Q: An isoleucine on a helix of the target, a bacteriocin immunity protein from Lactobacillaceae, sits cradled between two helices of a 94-residue minibinder.

The target sequence is: MEVSKMNKRASLWSQMDELIKSEELSAEEKKILSDAKTQLNNNVDDEKVAAQLKSRLSFLSIKGSLSATVVPLFTELSRLYLGYGRRGNISIN

The starting binder is: SEELERLIDQIREVLKLFIDAEEGESLIDIFAAILYFAEMRSVGDKAKVRQALEYFRESLEAFKRDYPDKLDEPRVKKLLELFKEAEKVMEAQQ

Computed backbone of the complex, before any changes:
């Protein structure tokens, strides 16, 4: 994994920390982001945390409940972890 | 734009069928690019608008590469049609 990608992933998680503090998020959004933060603090692999976070934010997006403030985070998360945890991972195992 | 927002709503309805599907997150990555395009367009960030369209194309290619066996499913065909319409709108608006 490139050093540049590692830096972008670290920046993503820092942006999430700032978003958790925002009053613009719904209670559900705050819970989803806080759960991801807790998993990272417990040293859960970031790619696993990302996959779960993508799934939960995707559900909100499908429901039309994803705040505009969270959209940039959701998109960057999707970009930096594109395809992880899907069929490609299964093919290795 | 009103055209893109209507397509976003249609895509969202079809994507509900894929919430628990194996290919669902890959399809939602494509949708995320469309949402980002719309948001960056509304704030006038031309560089990020262009990046969103590039990500849309990359995500669509990744889906076709990773799930070629799903391309014949009627629900996937419907969604790919909507994605093509969204691409046309995004190209006209970038």
């Amino acid at each position: 994994m490139e050093v540049s990608k590692m830096n972008k992933r670290a920046s993503l998680w820092s942006q999430m920390d700032e978003l958790i503090k925002s009053e613009e998020l719904s209670a559900e959004e705050k819970k989803i982001l806080s759960d991801a933060k807790t998993q990272l603090n417990n040293n859960v692999d970031d790619e696993k945390v990302a996959a779960q976070l993508k799934s939960r934010l995707s559900f909100l997006s499908i429901k039309g409940s994803l705040s505009a403030t969270v959209v940039p985070l959701f998109t960057e998360l999707s970009r930096l972890y594109l395809g992880y945890g899907r069929r490609g991972n299964i093919s290795i195992n | 734009s009103e055209e893109l927002e209507r397509l976003i709503d249609q895509i969202r309805e079809v994507l509900k069928l894929f919430i628990d599907a194996e290919e669902g997150e890959s399809l939602i990555d494509i949708f995320a690019a469309i949402l980002y395009f719309a948001e960056m367009r509304s704030v006038g960030d031309k560089a990020k608008v262009r990046q969103a369209l590039e990500y849309f194309r990359e995500s669509l290619e990744a889906f076709k590469r990773d799930y070629p066996d799903k391309l014949d499913e009627p629900r996937v065909k419907k969604l790919l049609e909507l994605f093509k319409e969204a691409e046309k709108v995004m190209e006209a608006q970038q």

How do they fit together?

A: That isoleucine is the target's I62, surrounded by binder residues R12, L15, K16, I19, I28 and F31. The binder's second helix also runs past the target's P72, F74 and T75, and its acidic residues pair with the target's K54 and R86. All structures and binding outcomes here are computer predictions, with nothing measured. Each round is compared with the parent, the best design so far.

Q: What does F31S, in the binder's second helix, do?

A: It makes the design far less likely to bind, by the model. F31 rests against the target's I62, and serine probably leaves that greasy spot underfilled. No reliable complex emerges to show its new contacts.

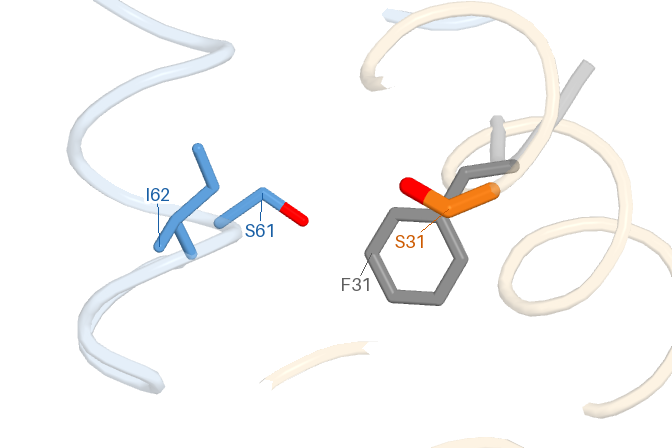
F31S beside target S61 and I62, with the old side chain gray, the new one orange and target residues blue. Throughout, dashed lines are the polar contacts of just the one model drawn; some don't hold up in repeat predictions, and the text doesn't count them.

Q: And L35Y, a turn along?

A: Binding is predicted to be far less likely. L35 only grazes the target's S61 and V71. The variant cannot be placed with confidence, but there may be too little room for a ring.

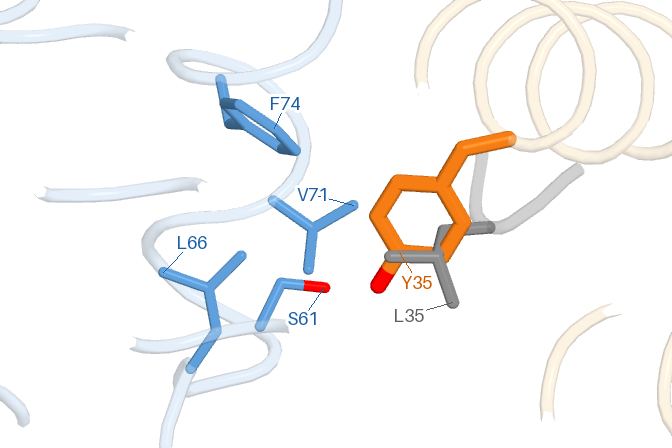
L35Y with target S61, L66, V71 and F74.

Q: How does S26W fare?

A: By the model, it is less likely to bind. S26, early in the second helix, just brushes the target's R86. Tryptophan may be too bulky there, though its placement is uncertain.

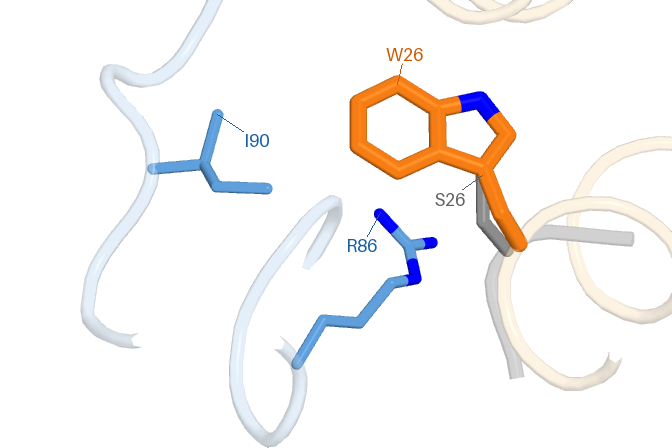
S26W with target R86 and I90.

Q: What about L35F?

A: The model finds it far less likely to bind. Leucine's light contact with target S61 and V71 again gives way to an uncertain complex. Since phenylalanine lacks tyrosine's hydroxyl, the ring itself is the likely problem.

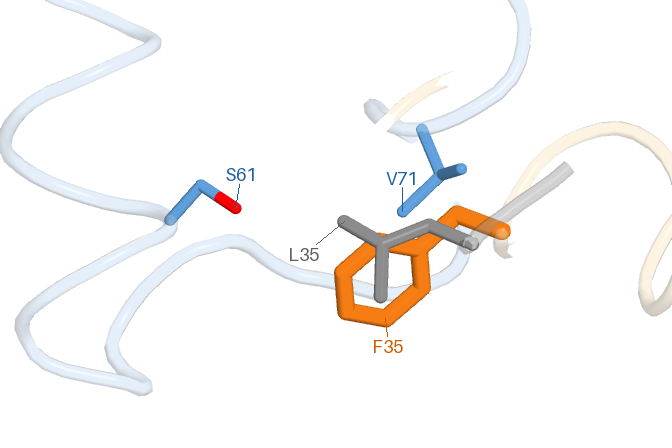
L35F with target S61 and V71.

Q: What happens with L15S and E25D together?

A: The pair is less likely to bind in the prediction. In the parent, L15 lies against the target's I62 and E25 forms a salt bridge with its R86. Less hydrophobic cover or a shorter acid could matter, but without a dependable structure or separate substitutions, this round cannot tell which.

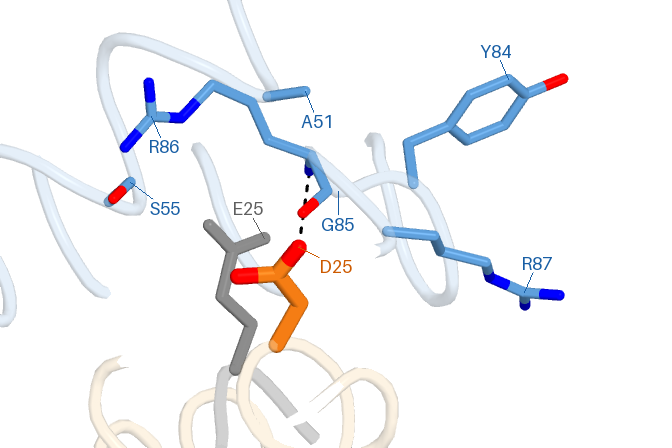
E25D with nearby target residues, including Y84, G85, R86 and R87.

Q: And R12H with L35Y?

A: Far less likely to bind, says the model, which settles on no clear arrangement. R12 hydrogen-bonds to the backbone of target S61 and lies along I62 and G64. Histidine has less reach, but L35Y is already very costly alone, so the effect of R12H is unknown.

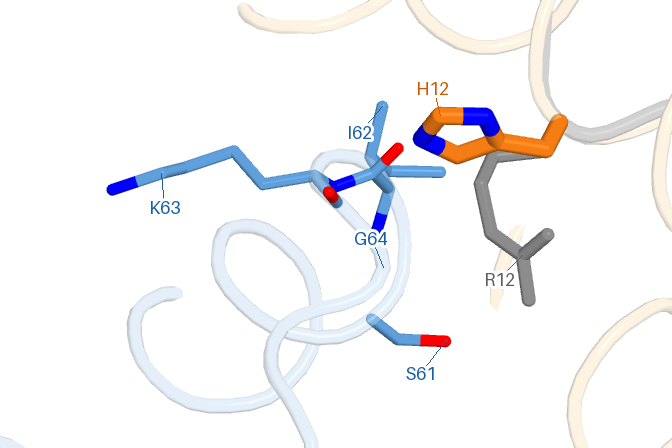
R12H, overlaid on the parent's pose, with target S61, I62, K63 and G64.

Q: What comes of D29S with K70W?

A: The modelled chance of binding falls sharply. D29 forms salt bridges with target K54 and R86 and touches L82, while the binder's loop residue K70 sits near the similarly positive target R87. The substitutions remove both attraction and possible repulsion. With no trustworthy structure for the pair, neither can take the blame.

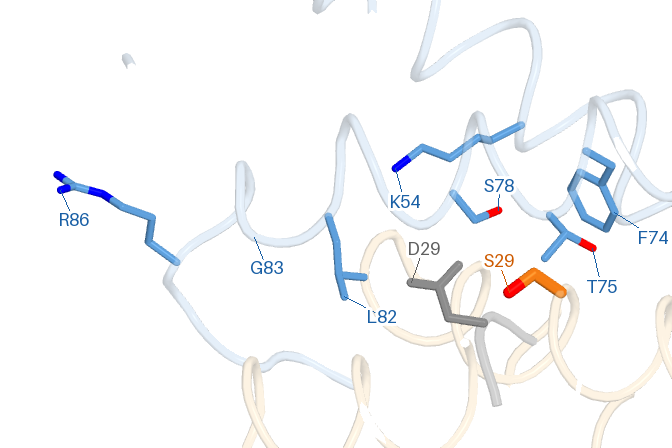
D29S with nearby target residues, including K54, S78, L82 and R86.

Q: What does Y55F do in the third helix?

A: It is more likely to bind, by the model, and becomes the parent. Both rings lie against the target's T75, S78, R79 and L82, so the contacts do not explain the gain. Perhaps tyrosine's hydroxyl is partly shielded from water without a hydrogen bond to compensate.

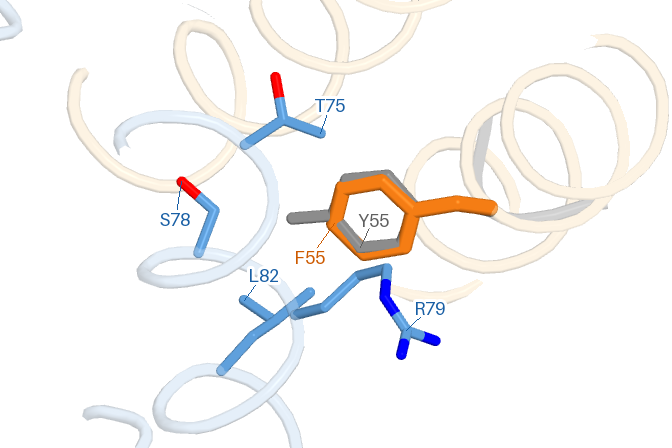
Y55F with target T75, S78, R79 and L82.

Q: And Y36N, back in the second helix?

A: This design is predicted to be far less likely to bind. Y36 covers the target's P72 and T75, and aromatic rings often sit well against proline. Small, polar asparagine probably cannot replace that surface, although its position is unresolved.

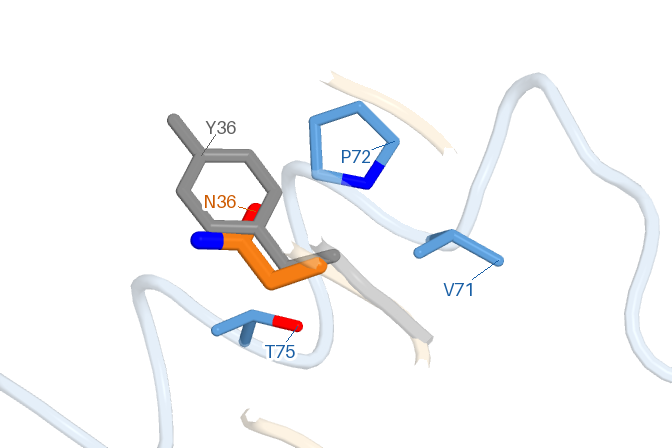
Y36N, overlaid on the parent's pose, with target V71, P72 and T75.

Q: How about Y67E, in a binder loop?

A: Binding becomes less likely, according to the model. Y67 leans on the target's R87. Glutamate could in principle pair with arginine, but no convincing complex appears, and the ring may suit this spot better than a charge.

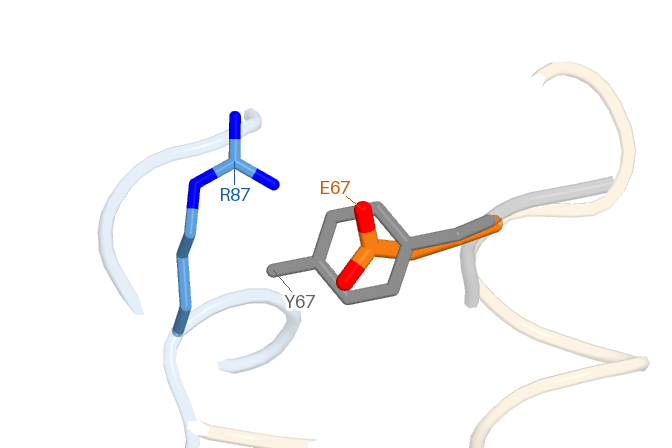
Y67E, overlaid on the parent's pose, with target R87.

Q: What follows from A32F with F55Y?

A: The model rates it less likely to bind. A32 touches target F74 and hydrogen-bonds through its backbone to T75, whereas F32 reaches S61, L66 and F74. Y55 keeps target T75 and R79 but loses S78 and L82. The links from binder S26, D29 and Y67 to target R86, K54 and R87, respectively, also go. F32 may nudge the helices apart, but the round also undoes a helpful substitution, so the cause is not isolated.

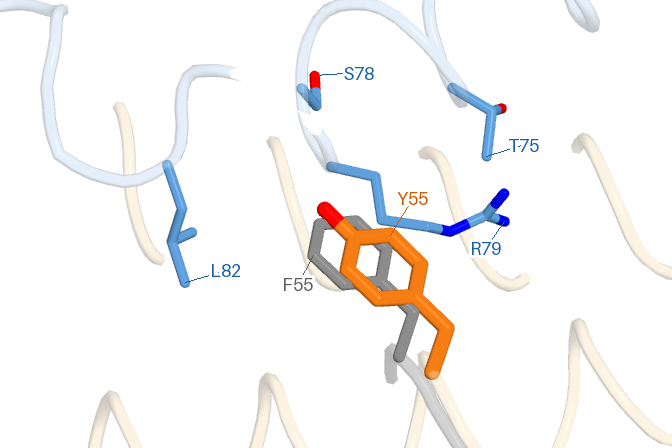
F55Y with target T75, S78, R79 and L82.

Q: What about E39Y, further along the second helix?

A: By the model it is more likely to bind, so Y39 joins F55 in the parent. Glutamate hardly reaches the target's A68 and V71, while tyrosine settles against A68 and P72, and binder M40 now meets P72 too. A ring seems to suit this nonpolar patch. The gain comes even though binder E22 and Y67 let go of target R87, and S26 loses its hydrogen bond to R86.

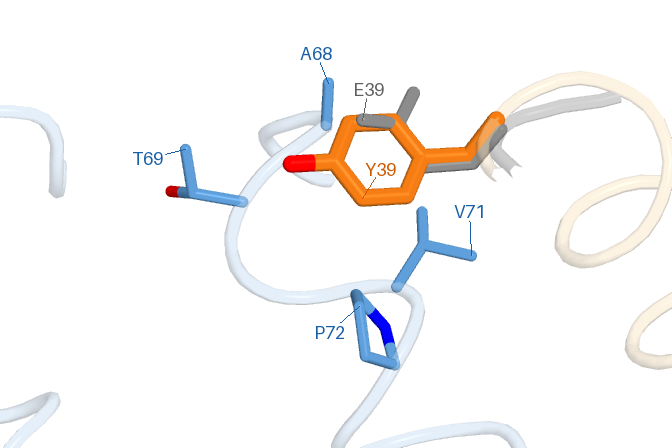
E39Y with target A68, T69, V71 and P72.

Q: And E25D by itself?

A: It leaves the design less likely to bind in the model. In this parent, E25 only skims target K54. D25 instead touches the target's G85 and hydrogen-bonds to the backbone of R86. These added contacts do not explain the decline.

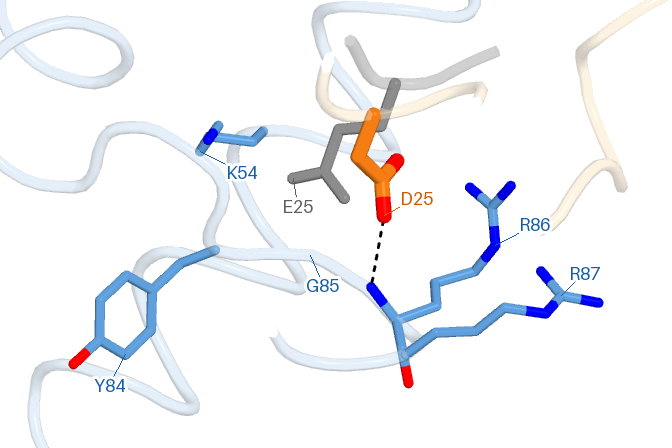
E25D with target K54, Y84, G85, R86 and R87.

Q: How does F31L compare?

A: It is about equally likely to bind, by the model, and the parent keeps F31. The ring here rests on target S61, which leucine scarcely reaches. Binder S26 gains contact with target R86, while I19 loses target I62. Set beside F31S, this suggests that hydrophobic bulk matters more here than aromaticity.

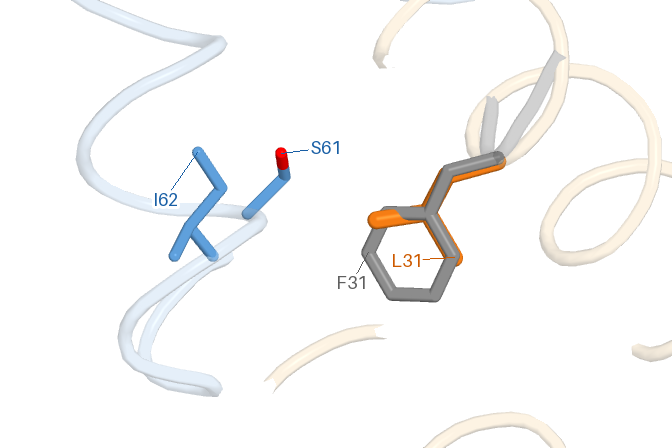
F31L with target S61 and I62.

Q: What happens when E25D comes with D29N?

A: The design is far more likely to bind, by the model, and both substitutions enter the parent. D29 gives up its salt bridge to target K54, while N29 keeps the hydrogen bond to S78 and the contact with L82, and nestles against S78. Where E25 only skims K54, D25 forms a salt bridge with it and hydrogen-bonds to the backbone of target G83. The binder shifts, bringing A32 against target T75, while I19, M40 and F55 leave target I62, P72 and S78, respectively.

Since E25D alone hurts the same parent, neutralising position 29 may free K54 to pair with D25. D29N alone is untested, so whether it needs D25 is unknown.

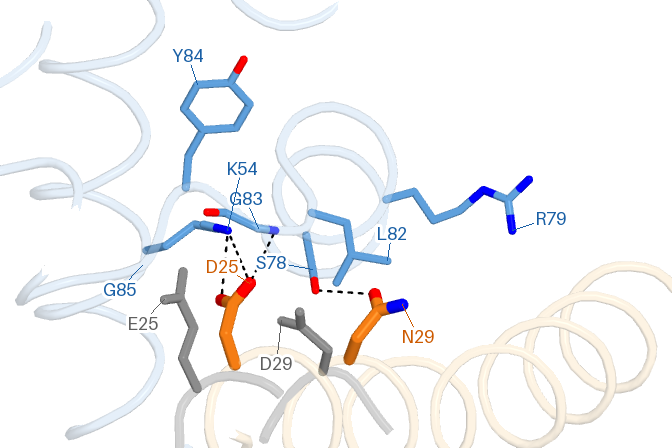
D29N and E25D with nearby target residues, including K54, S78, L82 and G83.

Q: And A32Q?

A: The prediction makes it far less likely to bind. Like alanine, glutamine touches target F74 and T75, and it hydrogen-bonds to T75 and the backbone of V71. Binder I19, M40 and F55 regain their contacts, but D25 loses target K54 and G83, and N29 loses its hydrogen bond to S78. The longer side chain probably pushes the binder out of its favorable position.

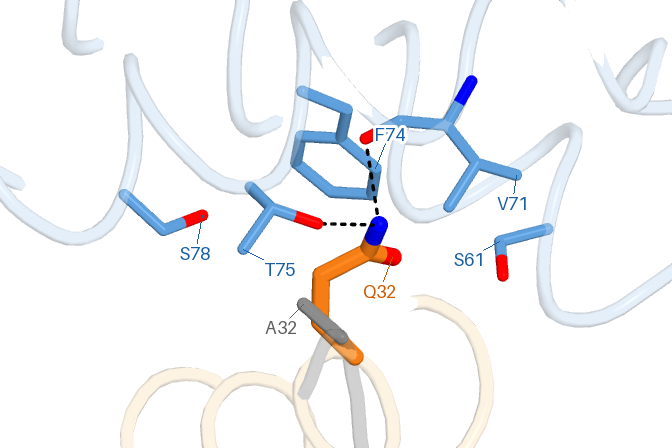
A32Q with target S61, V71, F74, T75 and S78.

Q: Which design comes out best overall?

A: The one carrying E25D, D29N, E39Y and Y55F. By the model, it is far more likely to bind than the start, and its interface is confidently predicted.

Its sequence is: SEELERLIDQIREVLKLFIDAEEGDSLINIFAAILYFAYMRSVGDKAKVRQALEFFRESLEAFKRDYPDKLDEPRVKKLLELFKEAEKVMEAQQ

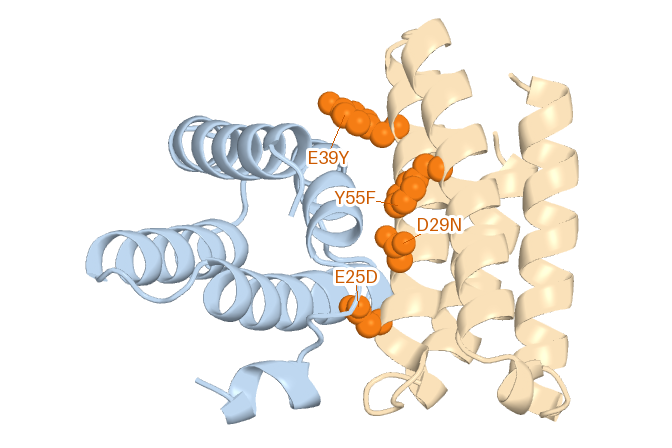
The final complex, with the target pale blue, the binder pale orange and the side chains changed by E25D, D29N, E39Y and Y55F as orange spheres.

Q: What does this target want from a binder?

A: The predictions favor a close-fitting second helix, with a large hydrophobic residue at 31 near target S61 and I62, alanine at 32 against F74 and T75, and leucine at 35 on V71. They favor aromatic rings at binder positions 36 and 39 around target P72, and phenylalanine at 55 against T75 and R79. Binder R12, L15, K16 and I28 cover target I62, though their separate contributions are untested. At the polar end, the preferred pairing is aspartate at 25 for target K54 and G83 together with neutral asparagine at 29 for S78.

The predictions disfavor small polar residues at binder positions 31 and 36, rings at 35, a longer side chain such as glutamine at 32, tryptophan at 26, glutamate at 67, and aspartate at 25 while 29 remains acidic.